# Nanobody variants against a MoaD family protein

Target, a MoaD family protein: MQIKFFAYLRDYTGCKTTDFPYEEDLYHLAHSLCDVYGDRLRKKMLTPDGEDLGEEIIILVNGRHVAHLGGIHAKLLPGDVVSIFPVVAGG

Starting nanobody (VHH): QLQLVESGGGLVQAGGSMRLSCAASRNIAYLVVGWHRQAPGKQRELVAKIFKTYTAYADSVKGRFTISRDNTKNTVYLQMNSLKVEDTAVYYCAARVRSEGDWYWGQGTQVTVSS

Predicted starting complex, target first:
């Protein structure tokens, strides 16, 4: 599956786009990305307990916001494109 | 709960090759596993990591080192070619188990490259 990082997340991961091994849902994908790329990404991607997505990121699966797909439990397909943006609002 | 045991270290001449092994006490096929090293007087640094088919390497070892795994043996390897004196370090295997929130480290294996 293809993962795209945007804005300052590119600095945390060292890449704009990566071909990443398939994960069955966003929970597993988010954790695997954090395990691979490190704690700066983890602090944005996940809540401290790791059970939900952080409030400071936006995730699209094939252009659709994951809130419409089951949130962190959204099912994924091998050909999916996952785009990850930081929330850059003033506050 | 996870035990990691490194082996394969020792003395080797510059330009030589060596393979390190990291044997795990349970299935690690779905974990991120990394090789780290610590040279005398330096901080521990990541050398290579593997997750399923994904691999990544430190710039200093790209093209010379290869990380791989054998899931039937719960073992991760580091093949080190074209060894240099600056590769001399203690090499550690590490993995994270998400359900336990902990990093697990092996005891380390010494690699010494002589000129």

The site on the target spans a strand (Thr18 to Phe20), the following loop (Pro21 to Glu23) and the helical residues His31, Ser32, Asp35, Val36, Tyr37 and Arg42. The starting binder meets it with Val32 in CDR1; Lys49, Phe51, Lys52 and Tyr54 in CDR2; and Arg96 and Arg98 in CDR3. Numbering is sequential along each chain, with no antibody scheme, and every substitution is in the binder.

All structures and binding outcomes here are computational predictions, and none has been measured.

## 1. F51M

With F51M, the binder is predicted to grip the target far worse than the starting design. Phe51 lies against target Phe20, Pro21, Ser32 and Val36, where strand, loop and helix meet. The methionine variant cannot be placed reliably, so its contacts are unknown. A flexible chain may be a poor substitute for a flat ring on this mostly nonpolar patch.

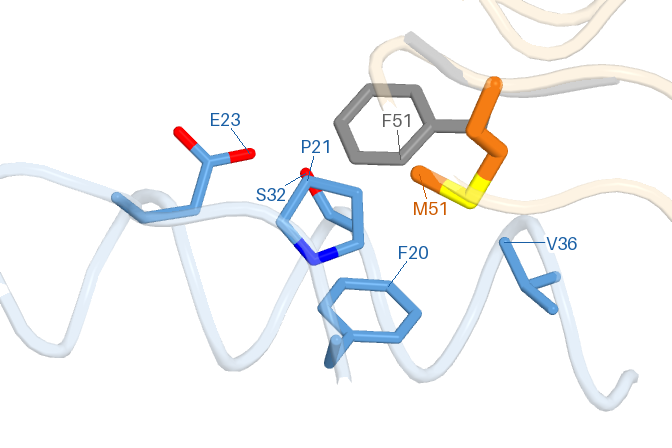
F51M laid onto the starting design's pose, with the old side chain gray, the new one orange, and target Phe20, Pro21, Glu23, Ser32 and Val36 blue. Here and below, any dashes link polar atoms that lie close in one sampled model; the description keeps to bonds found in a majority of the models.

## 2. A56I

For A56I in CDR2, the predicted call is greatly enhanced binding. Ala56 has no consistent contact, whereas isoleucine reaches target Val36, plausibly extending the hydrophobic interface. Elsewhere, binder Lys49 gains a hydrogen bond to the backbone of target Asp35, Tyr54 gains one to target Thr18, and Phe51 meets target Glu23. This variant becomes the current lead.

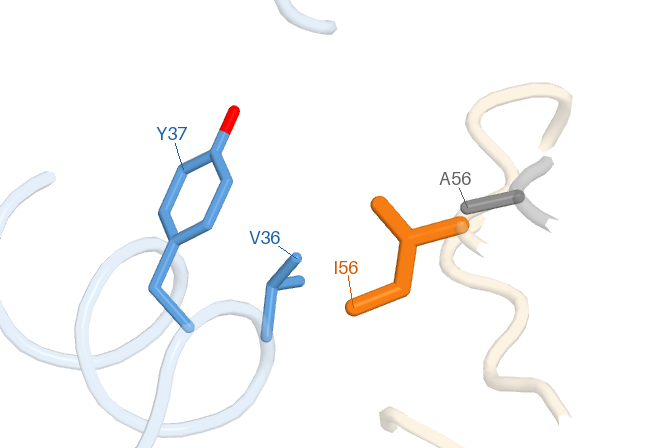
A56I beside target Val36 and Tyr37.

## 3. V32S

Here is what V32S does: it sharply lowers predicted affinity. Binder Val32 rests against target Asp35 and Val36, but serine keeps only Asp35. Binder Arg96 also loses the packing and salt bridge it has with Asp35 in the current lead. A small polar group probably covers this part of the helix poorly.

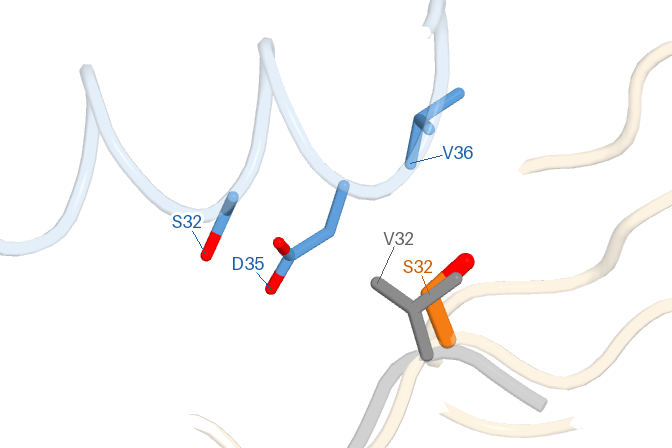
V32S with target Ser32, Asp35 and Val36.

## 4. R96G

What R96G does to modelled binding is leave it about as is. Arg96 packs against target Asp35 and forms a salt bridge with it, but also sits near the positive target Arg42. Glycine gives up attraction and repulsion together, and the two may roughly cancel. The current lead stays.

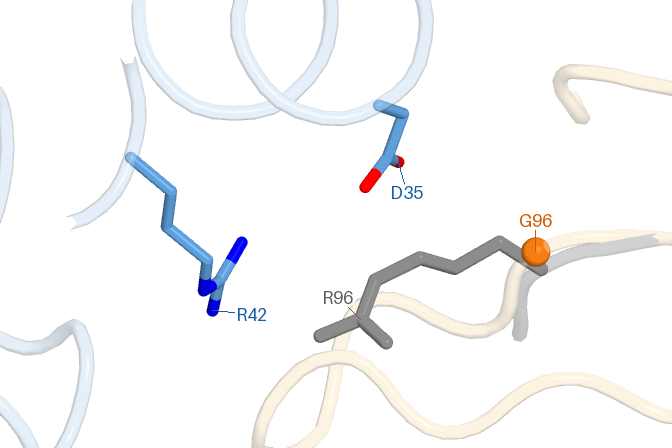
R96G near target Asp35 and Arg42.

## 5. R96Y

Introduced into the current lead, R96Y is a predicted improvement. Tyrosine gives up the salt bridge but still lies against target Asp35, and it hydrogen-bonds to target Arg42, apparently turning a repulsive neighbour into a partner.

Binder Ile56 also shifts from target Val36 to Tyr37, while Lys49 loses its bond to the target Asp35 backbone and Phe51 its contact with target Glu23. R96Y is carried forward.

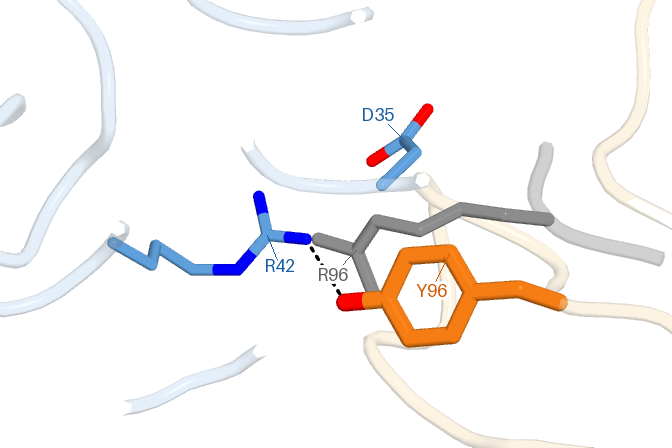
R96Y with target Asp35 and Arg42.

## 6. F51Y

With F51Y, the binder is expected to grip about the same. The ring keeps target Phe20, Ser32 and Val36, loses Pro21, and adds hydrogen bonds to target Glu23 and Ser32. These bonds may only repay the cost of taking the hydroxyl out of water. Phe51 stays.

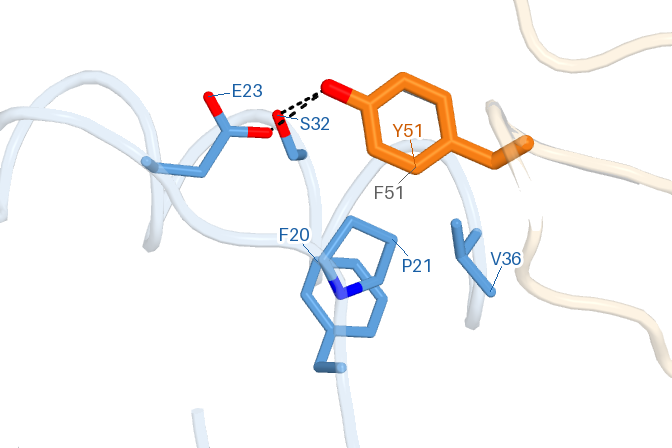
F51Y among target Phe20, Pro21, Glu23, Ser32 and Val36.

## 7. Y54L

The predicted call on Y54L is enhanced binding. In the current lead, Tyr54 touches target Thr18 through Pro21, Val36 and Tyr37, and hydrogen-bonds to Thr18 and Tyr37. Leucine touches only Phe20 and Pro21. The lost contacts do not explain the gain, though a compact nonpolar side chain may fit there more easily. This variant becomes the current lead.

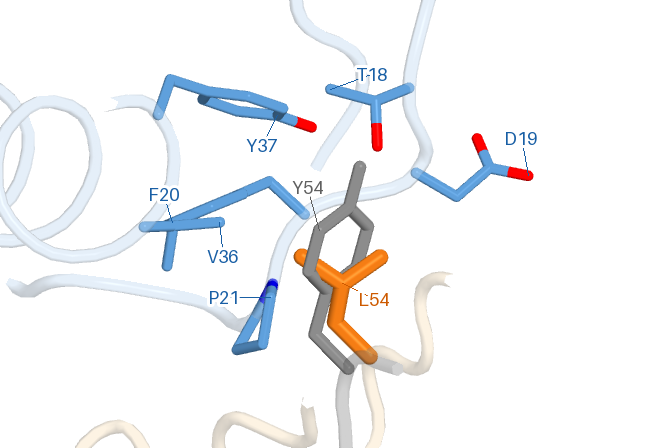
Y54L with target Thr18, Asp19, Phe20, Pro21, Val36 and Tyr37.

## 8. Y96E

Here is what Y96E does: it lowers computed affinity by a wide margin. Tyrosine's packing against target Asp35 and its hydrogen bond to target Arg42 both disappear. Glutamate could in principle pair with Arg42, but the model puts its negative charge near Asp35, where repulsion is likely.

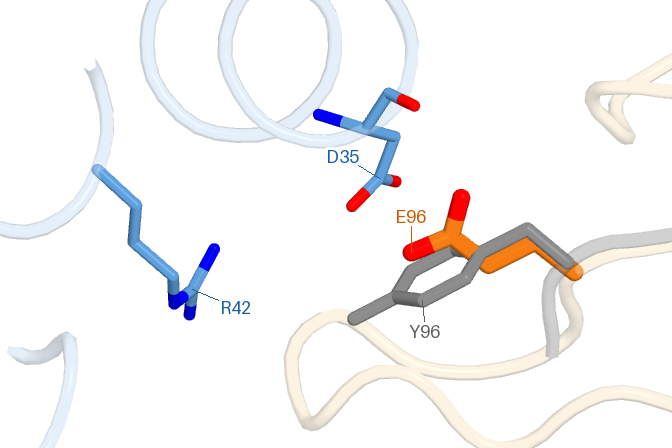
Y96E near target Asp35 and Arg42.

## 9. Y96L

What Y96L does to predicted binding is weaken it. Leucine preserves the contact with target Asp35 but cannot hydrogen-bond to target Arg42. This suggests that tyrosine's polar tip contributes something that uncharged bulk alone does not, and Tyr96 stays.

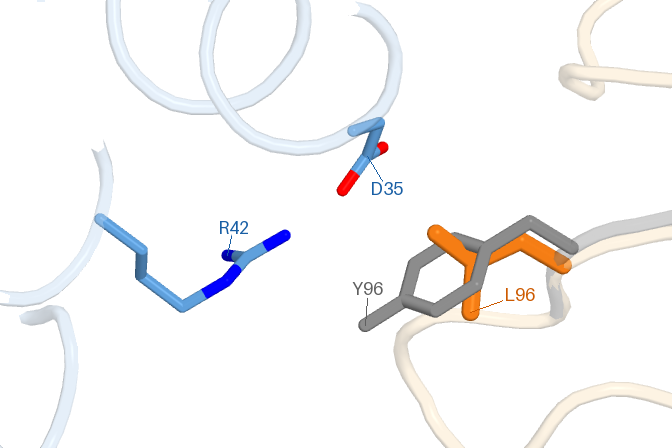
Y96L beside target Asp35 and Arg42.

## 10. V32K

Introduced into the current lead, V32K is a large setback for modelled binding. Valine sits against target Asp35 and Val36, while the lysine variant yields no trustworthy binding geometry. Despite the acid nearby, a long charged chain may not fit a space suited to valine.

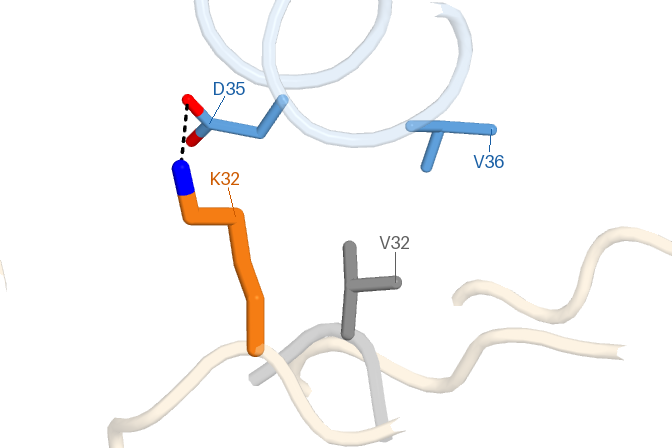
V32K with target Asp35 and Val36.

## 11. I56P

With I56P, the predicted grip is far worse. Ile56 leans on target Tyr37, whereas proline, like the original alanine, makes no lasting contact. Lost hydrophobic reach is a likely cause, and proline may also distort the CDR2 backbone.

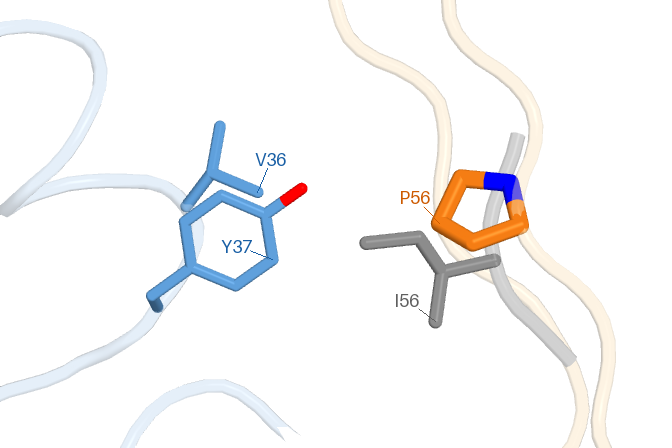
I56P with target Val36 and Tyr37.

## 12. K52R

For K52R, the predicted call is essentially no change. Both side chains rest on target Pro21 and form a salt bridge with target Glu23. Arginine adds a hydrogen bond to the backbone of target Tyr22 without evident benefit. Either positive residue seems to serve, and Lys52 stays.

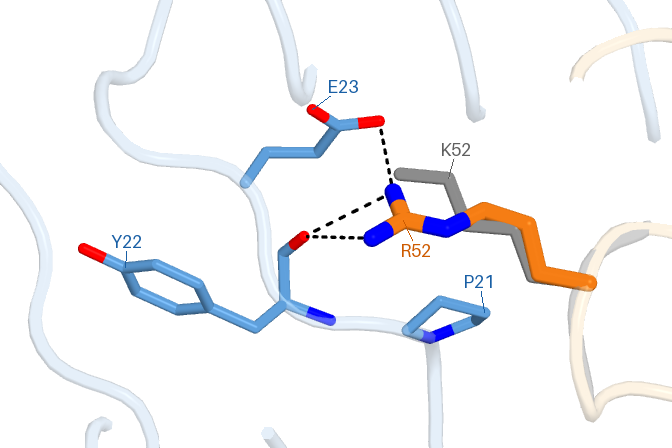
K52R beside target Pro21, Tyr22 and Glu23.

## 13. F51I

Here is what F51I does: it greatly lowers expected affinity. It removes the ring that covers target Phe20, Pro21, Ser32 and Val36, and the variant's placement is too uncertain to assign new contacts. As with methionine, being hydrophobic appears insufficient without an aromatic shape.

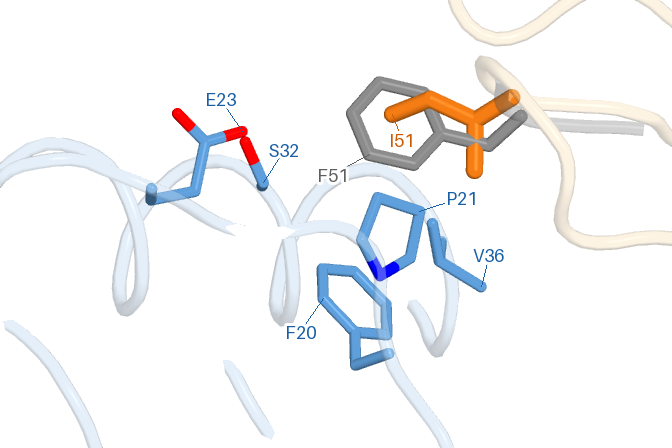
F51I with target Phe20, Pro21, Glu23, Ser32 and Val36.

## 14. R98Y

What R98Y does to computed binding is weaken it severely. Arg98 lies along target His31 and Asp35 and forms a salt bridge with the latter. Tyrosine keeps only His31, and a new contact between binder Leu54 and target Val36 does not compensate. The lost charge pair is the likeliest reason.

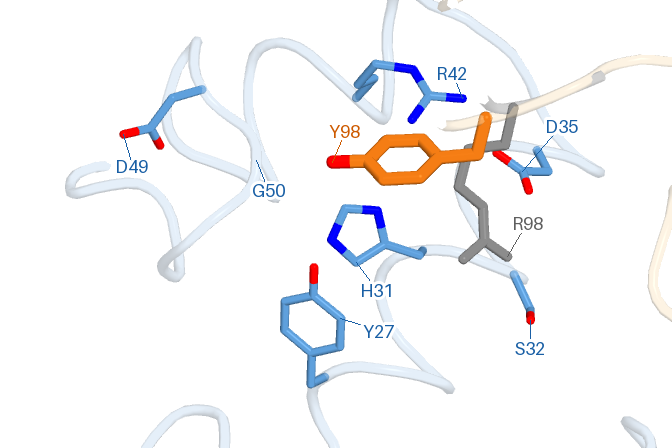
R98Y with target residues including His31, Ser32, Asp35 and Arg42.

## 15. T53W

Introduced into CDR2, T53W is a neutral change for predicted binding. Thr53 only grazes target Pro21, while tryptophan spreads over target Asp19, Phe20 and Pro21. The contacts do not explain why this extra coverage brings no gain. Thr53 stays.

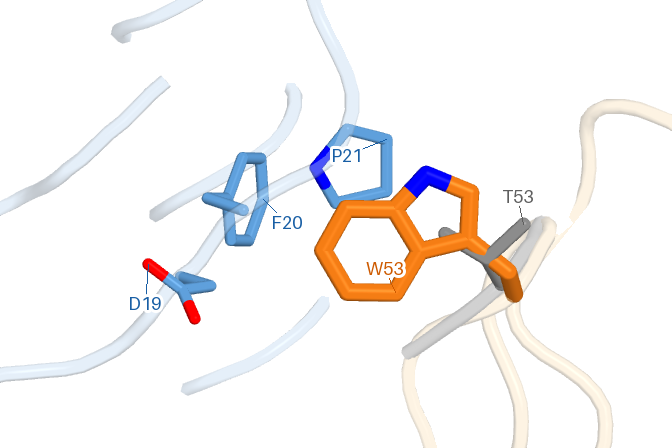
T53W beside target Asp19, Phe20 and Pro21.

## 16. D102V

With D102V in CDR3, the modelled grip is about the same. Neither aspartate nor valine holds a contact with the target, which probably explains why removing the charge matters so little. Asp102 stays.

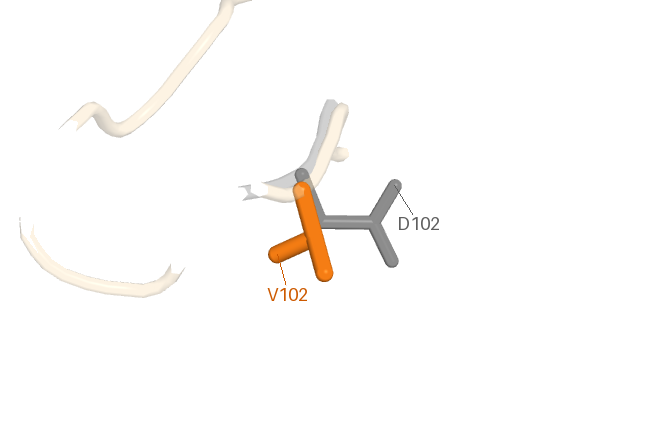
D102V, with no target residue close enough to be drawn.

## 17. F51Y

For F51Y, now on the lead carrying Leu54, the predicted call is little change. Tyrosine keeps all of phenylalanine's packing, this time including target Pro21, and again hydrogen-bonds to target Glu23 and Ser32. The shared ring seems to matter more than the hydroxyl, and Phe51 stays.

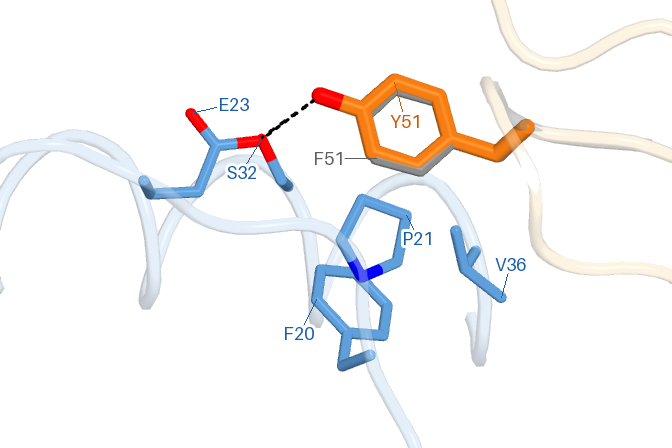
F51Y with target Phe20, Pro21, Glu23, Ser32 and Val36.

## The final design and what the target wants

The best design overall carries Y54L, A56I and R96Y. It is predicted to bind far better than the start, and its interface is modelled with confidence.

Final nanobody: QLQLVESGGGLVQAGGSMRLSCAASRNIAYLVVGWHRQAPGKQRELVAKIFKTLTIYADSVKGRFTISRDNTKNTVYLQMNSLKVEDTAVYYCAAYVRSEGDWYWGQGTQVTVSS

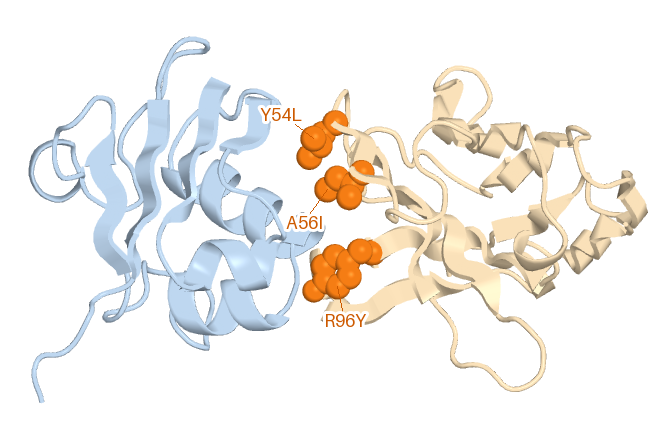
The whole final complex, with the target pale blue, the binder pale orange and the side chains that differ from the start as orange spheres.

The predictions favor well-fitted nonpolar side chains across the target's hydrophobic patch. Binder position 51 needs an aromatic ring, phenylalanine or tyrosine, over target Phe20, Pro21 and Val36. Around it, they favor valine at 32 against target Asp35 and Val36, leucine at 54 against target Phe20 and Pro21, and isoleucine at 56 reaching target Tyr37.

Among the polar contacts, they favor arginine at 98 paired with target Asp35, and tyrosine at 96, which touches Asp35 while hydrogen-bonding to target Arg42. Lysine and arginine at 52 pair about equally well with target Glu23. Binder Lys49 hydrogen-bonds to the backbone of target Val36, though no variant tests its importance.

The predictions argue against methionine or isoleucine at 51, serine or lysine at 32, proline at 56, glutamate or leucine in place of Tyr96, and tyrosine at 98. Extra contacts alone, as with tryptophan at 53 or a hydroxyl at 51, do not raise predicted affinity.